Q: A tyrosine on one strand of the target hydrogen-bonds directly to the starting minibinder's backbone. The target is a cyclophilin-like domain-containing protein from Actinomycetes.

Target sequence: MKISITIGGERFSATIQDSAAGRDLVAQLPLTIDMTDHGSVEKTGPLPSPLSLAGQPDGADPEVGDVGYYAPGNDFVLYYGDQSYFPGIVIIGRLDGDAAGRIAGLEGAVTATVDVYAP

Starting binder: MSEEARKRARRSTAGYRFGAERYRARGLSKEEIKAKILAVVDALYSGESLADIRRVIKEGLEDYIDNELFPQ

Structure prediction before any mutation:
Amino acid sequence: MKISITIGGERFSATIQDSAAGRDLVAQLPLTIDMTDHGSVEKTGPLPSPLSLAGQPDGADPEVGDVGYYAPGNDFVLYYGDQSYFPGIVIIGRLDGDAAGRIAGLEGAVTATVDVYAP
Amino acid sequence: MSEEARKRARRSTAGYRFGAERYRARGLSKEEIKAKILAVVDALYSGESLADIRRVIKEGLEDYIDNELFPQ
Repeated sequence: MKISITIGGERFSATIQDSAAGRDLVAQLPLTIDMTDHGSVEKTGPLPSPLSLAGQPDGADPEVGDVGYYAPGNDFVLYYGDQSYFPGIVIIGRLDGDAAGRIAGLEGAVTATVDVYAP
Repeated sequence: MSEEARKRARRSTAGYRFGAERYRARGLSKEEIKAKILAVVDALYSGESLADIRRVIKEGLEDYIDNELFPQ
């Protein structure tokens, strides 16, 4: 499944896993998410509804370019820096191409528009 | 419960406190935060073999929410 993410006129895309969590995310689109930086490694912001956690481990060690879901906070997450394992993180997809590096360059709080990808 | 299971429970309890803090910052009530956080624990620690770990995590998070996040 492919999604688009638009921030301040910049357009990015991501590939979402065909998991229960990934399908639940896509079912909520389109969304507008107010996102902030955390730990200089991620843009993060709340979803309106939870994602299914079926088949998911108790946490993950996200990589640069991962699209995550922080279950205990119901947050949509775009990883642009490294961090270690953290409980409650679920990996739901990957940013396409050079999106992580470009997202890392976006200063401060942003508003992201997230929708099903359409060329 | 084994020492490995206790370490796992402590790590997850500590990590889930962050989620509770985020909800508090968003203005949710104590009861709303408990409902949301404990549901995540139930989902990620499902199954009979995880019952002890699940219980310990939930007790620790309820204690944190009641006594640290919303002090008397």

What surrounds that tyrosine?

A: Every structure and binding effect here is a computed prediction, not a measurement. Target Tyr70 bonds to binder Gly15 and Gly19 in the first helix. From that helix, Tyr16 and Tyr23 cover target Pro72, while Arg8 pairs with target Asp58, and Arg22 and Arg26 with target Asp75. The second helix rests on target Leu53, Gln56, Ala71 and Pro72.

Q: Taking this binder as the reference, what does Y16L+Y23S do?

A: It is predicted to bind far worse. Both first-helix rings covering target Pro72 are gone, and the mutant has no reliable placement.

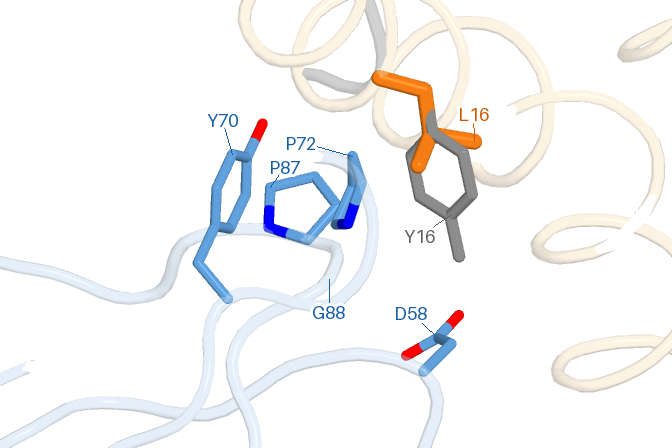
Y16L near target Pro72, Pro87 and Gly88, with the old side chain gray, the new one orange and target residues blue. The close-ups each come from a single predicted structure, whose polar contacts are dashed; the discussion ignores those that don't recur across predictions.

Q: And R11A+A43L, across the two helices?

A: That is computed to be unfavorable. Binder Arg11 lies against target Tyr85, whereas alanine only grazes Pro87. Binder Leu43 still meets target Leu53, but nearby contacts weaken, including binder Tyr45's hydrogen bond to target Asp58, which disappears.

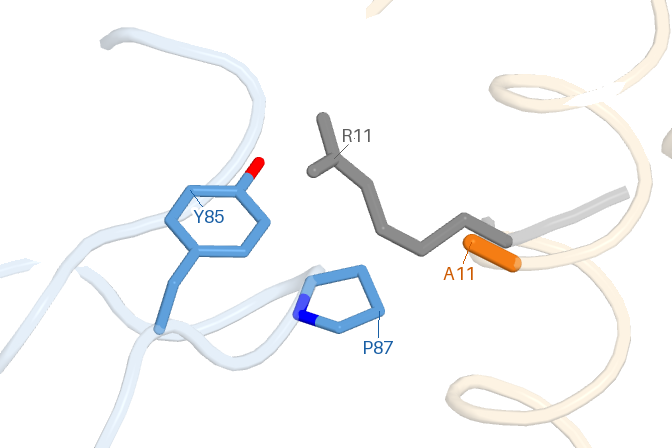
R11A beside target Tyr85 and Pro87.

Q: What about R8E+Y16L?

A: Expect much lower affinity, with no dependable binding mode. Glutamate would face target Asp58 with a like charge, and leucine again replaces the ring lying on target Pro72, Pro87 and Gly88.

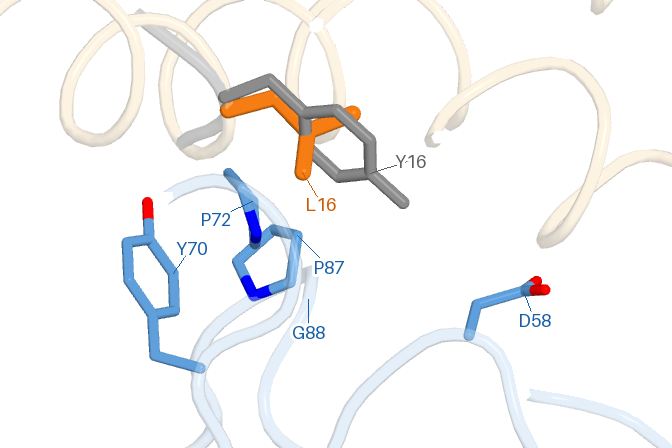
Y16L with target Pro72, Pro87 and Gly88.

Q: How does G15N+L44Q fare?

A: It is predicted to be strongly deleterious, and its docking is uncertain. Asparagine may crowd the backbone's approach to target Tyr70, while glutamine makes a second-helix contact with target Leu53 polar.

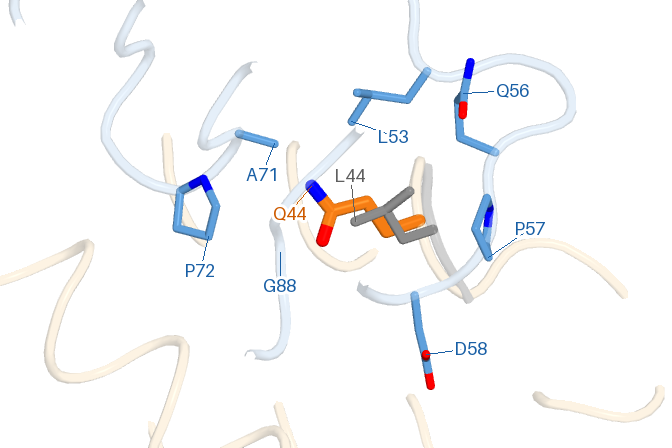
L44Q, overlaid on the reference pose, near target Leu53 and Gln56.

Q: What happens with Y16F+F18I?

A: This pair is expected to enhance affinity and becomes the reference. Binder Phe16 keeps the tyrosine's partners, suggesting the hydroxyl is dispensable for that packing. Branched Ile18 stays on target Tyr70 and trades His38 for Phe86, plausibly a better hydrophobic fit, although binder Gly19 loses its hydrogen bond. Neither substitution is tested alone.

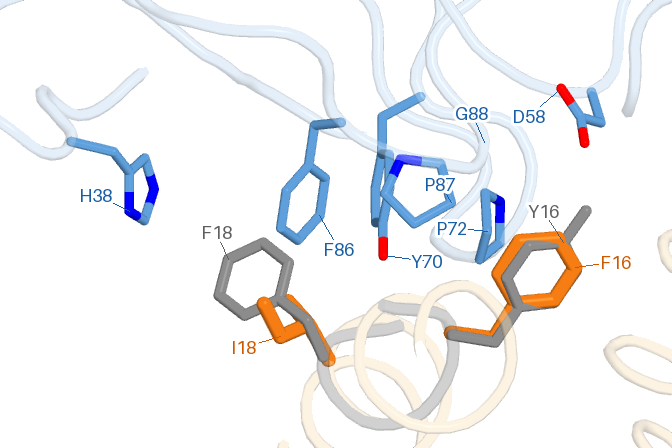
Y16F+F18I among target His38, Tyr70, Pro72 and Phe86.

Q: From there, I18S+R22V?

A: The mutant is predicted to bind far worse and finds no convincing position. Serine offers little hydrophobic surface to target Tyr70 and Phe86, and valine cannot form a salt bridge with target Asp75.

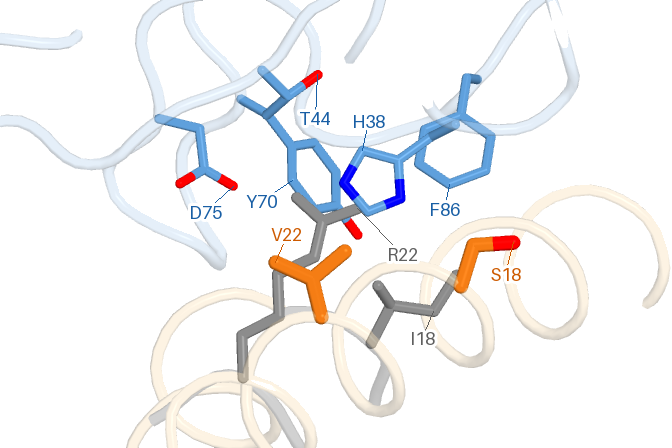
I18S+R22V near target Tyr70, Asp75 and Phe86.

Q: And G15Y+Y45K?

A: It is computed to be highly unfavorable, with no trustworthy pose. A ring probably cannot fit where glycine approaches target Tyr70. Lysine in the binder's loop might complement target Asp58, but it replaces a tyrosine that both packs and hydrogen-bonds there.

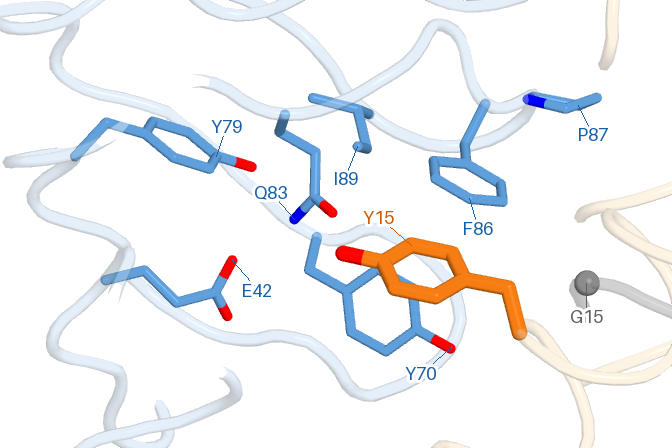
G15Y with target Tyr70, Phe86 and Pro87.

Q: What does G15A+R26A do?

A: It is expected to reduce affinity sharply. Binder Ala15 keeps the bond to target Tyr70 and adds packing against Phe86 and Pro87. Losing binder Arg26 seems the likelier cause, since that removes a salt bridge to target Asp75, a hydrogen bond to Gly73's backbone and contact with Pro46.

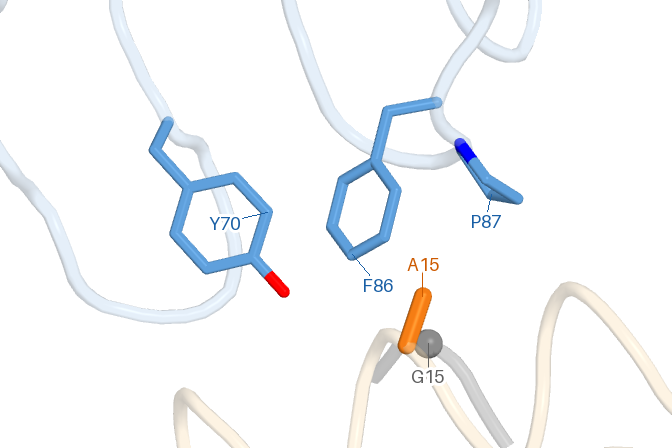
G15A beside target Tyr70, Phe86 and Pro87.

Q: How about Y23F+R26F?

A: Much worse binding is predicted, and the complex is poorly defined. Phenylalanine cannot reproduce arginine's polar bonds to target Gly73 and Asp75. Binder position 23, over target Pro72 and Gly73, also loses its hydroxyl.

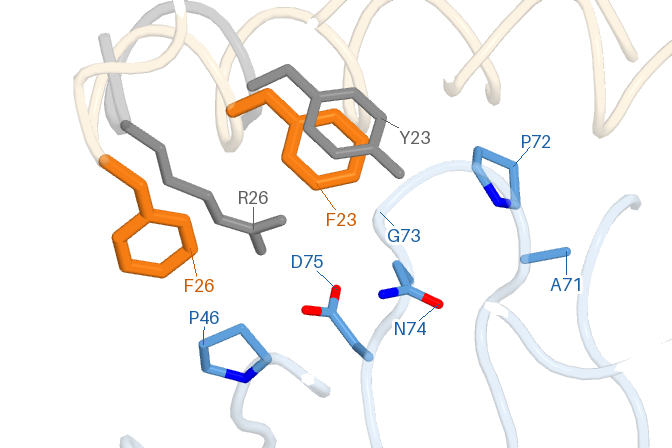
Y23F+R26F near target Pro46, Pro72, Gly73 and Asp75.

Q: And Y23F+L44I?

A: These are predicted to be strongly deleterious together, leaving no reliable pose. The missing hydroxyl or altered branching against target Leu53 and Asp58 could matter, but the contacts do not explain so large an effect.

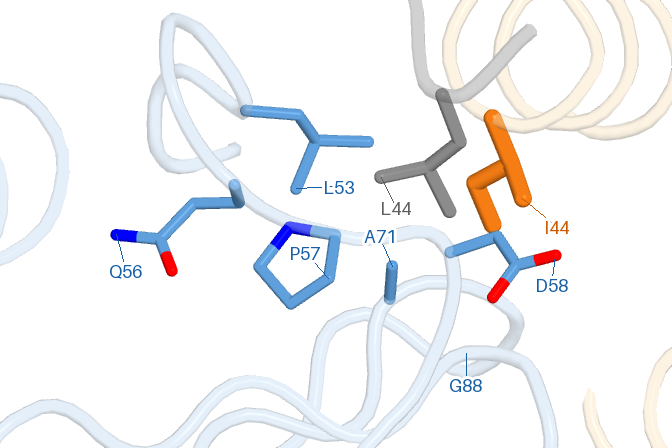
L44I with target Leu53 and Asp58.

Q: What about R8E+I18F?

A: That is computed to be very unfavorable. The salt bridge to target Asp58 gives way to neighboring negative charges, and binder Tyr45 loses its hydrogen bond there. Binder Phe18 also returns from target Phe86 to His38, so repulsion may be only part of the cost.

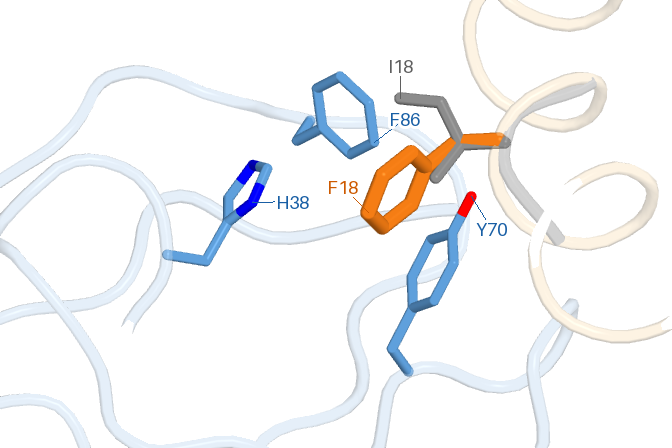
I18F among target His38, Tyr70 and Phe86.

Q: How does S12A+R22K fare?

A: It is predicted to be neutral, so the reference stays. Lysine preserves the salt bridge to target Asp75, suggesting either positive side chain can serve. Binder position 12 only brushes target Pro87 before and after.

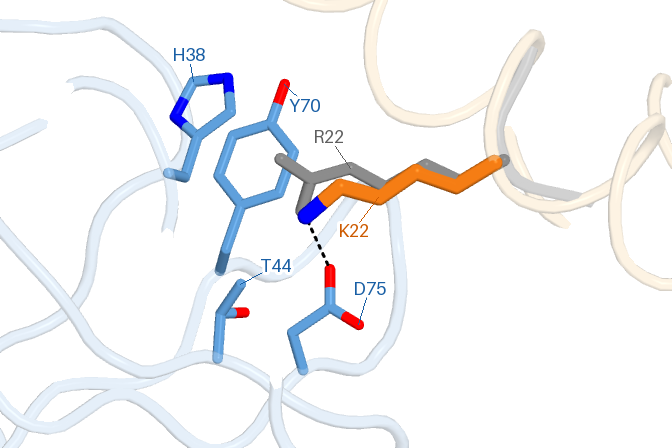
R22K near target Tyr70 and Asp75.

Q: And G19F+L44H?

A: A large drop in affinity is expected, with no settled placement. Binder Gly19 sits close to target Tyr70, Pro72 and Gly73, probably leaving no room for a ring. Histidine also brings polarity toward target Leu53.

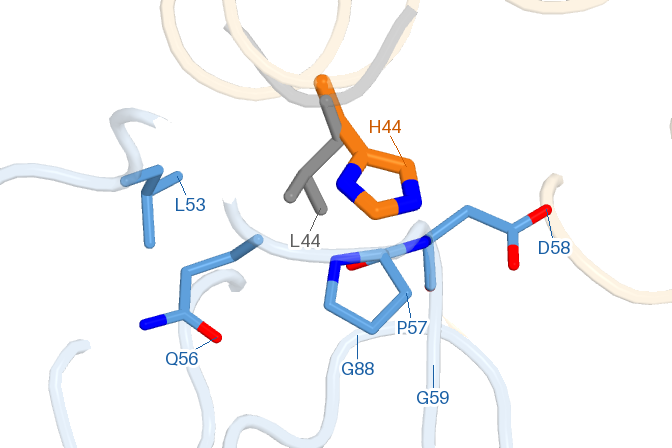
L44H, overlaid on the reference pose, beside target Leu53 and Asp58.

Q: What happens with A20P+R22K?

A: It is predicted to bind far worse, in no clear orientation. Lysine is tolerated alongside S12A, so suspicion falls on proline. Binder Ala20 hardly reaches target Pro72, but proline there could distort the first helix.

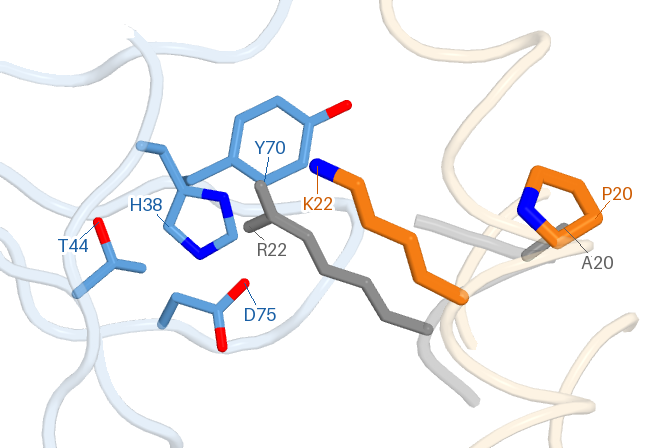
A20P+R22K, overlaid on the reference pose, with target Tyr70 and Asp75.

Q: What about G15A+F16Y?

A: The pair is predicted to be beneficial and becomes the reference. Alanine keeps the backbone bond to target Tyr70 and adds a methyl against Phe86 and Pro87, a plausible source of the gain. Binder Tyr16 still covers target Pro72 and Pro87. Binder Ser12 now packs against that same Pro87, while binder Tyr45 loses its hydrogen bond.

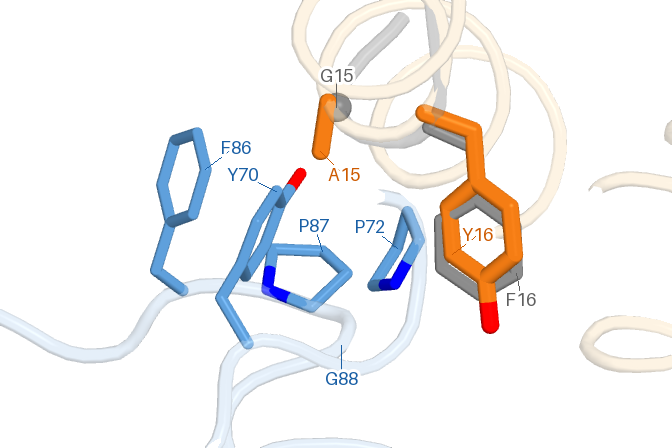
G15A+F16Y among target Tyr70, Pro72, Phe86 and Pro87.

Q: From there, A15S+Y45E?

A: It is computed to be highly unfavorable, without a credible pose. Serine would press a hydroxyl toward nonpolar target Phe86 and Pro87, and glutamate could repel target Asp58.

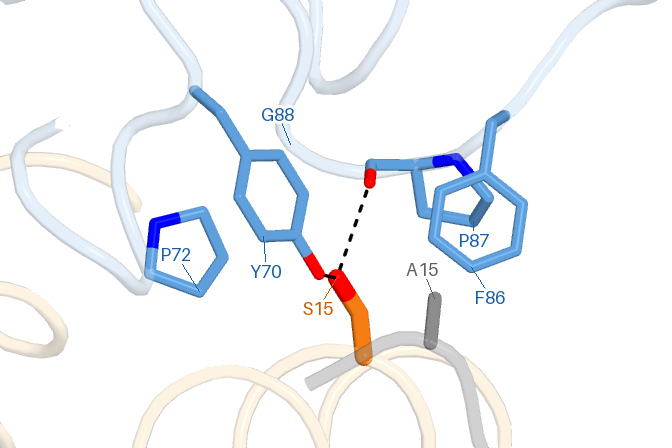
A15S beside target Tyr70, Phe86 and Pro87.

Q: And R8E+R22Y?

A: This mutant is expected to lose much of its affinity, and its placement is uncertain. Neither new side chain can maintain the arginines' salt bridges to target Asp58 and Asp75.

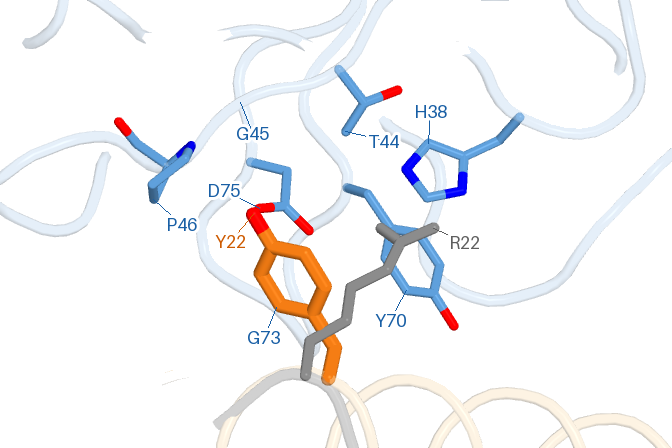
R22Y, overlaid on the reference pose, near target Tyr70 and Asp75.

Q: How about S12V+Y23I?

A: It is predicted to bind worse. Valine retains contact with target Pro87, but isoleucine reaches only target Gly73, where the reference's tyrosine also reaches Asn74. Binder Ile18 slips off target Tyr70, which may add to the cost.

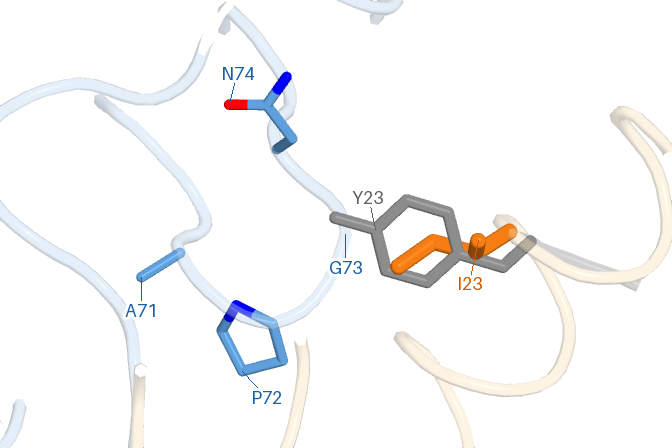
Y23I with target Gly73 and Asn74.

Q: What does A15G+E21S do?

A: It is predicted to be strongly deleterious. Glycine keeps the backbone bond but gives up target Phe86 and Pro87, and binder Ile18 leaves target Tyr70. Binder position 21 has no lasting target contact either way, which points toward the lost methyl, though both substitutions could also weaken the helix.

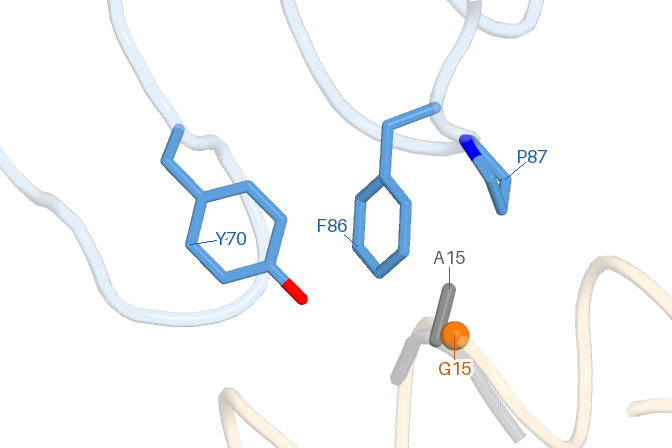
A15G near target Tyr70, Phe86 and Pro87.

Q: Which design comes out best?

A: The one carrying G15A+F18I, with position 16 back to tyrosine. It is predicted to bind far better than the start, with a confidently modeled interface.

Final binder: MSEEARKRARRSTAAYRIGAERYRARGLSKEEIKAKILAVVDALYSGESLADIRRVIKEGLEDYIDNELFPQ

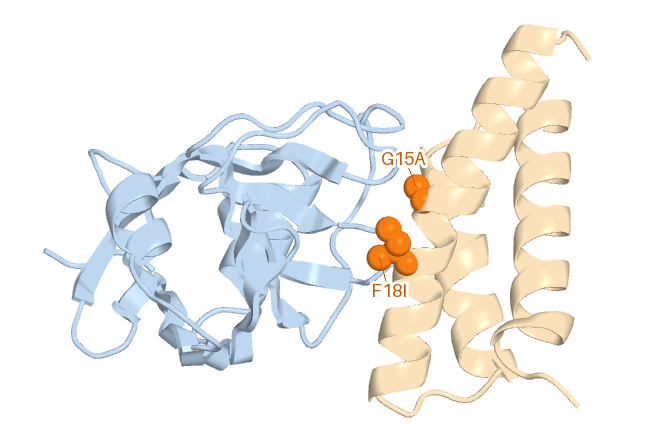
The final complex, with the target pale blue, the binder pale orange and side chains differing from the start as orange spheres.

Q: So what does this target want from a binder?

A: The predictions favor a helix lying close against target Tyr70, Phe86 and Pro87, with alanine at binder position 15, isoleucine at 18 and glycine at 19. They favor an aromatic ring at 16 over the target's prolines, tyrosine at 23, leucine at 44 against target Leu53, and tyrosine at 45. Positive charges should meet the target's aspartates: binder Arg8 for Asp58, and Arg26 plus arginine or lysine at 22 for Asp75.

They disfavor bulk at binder positions 15 and 19, polar replacements at 15, 18 and 44, acids facing target Asp58, and proline within the first helix. Because the substitutions come in pairs, each individual preference remains an inference.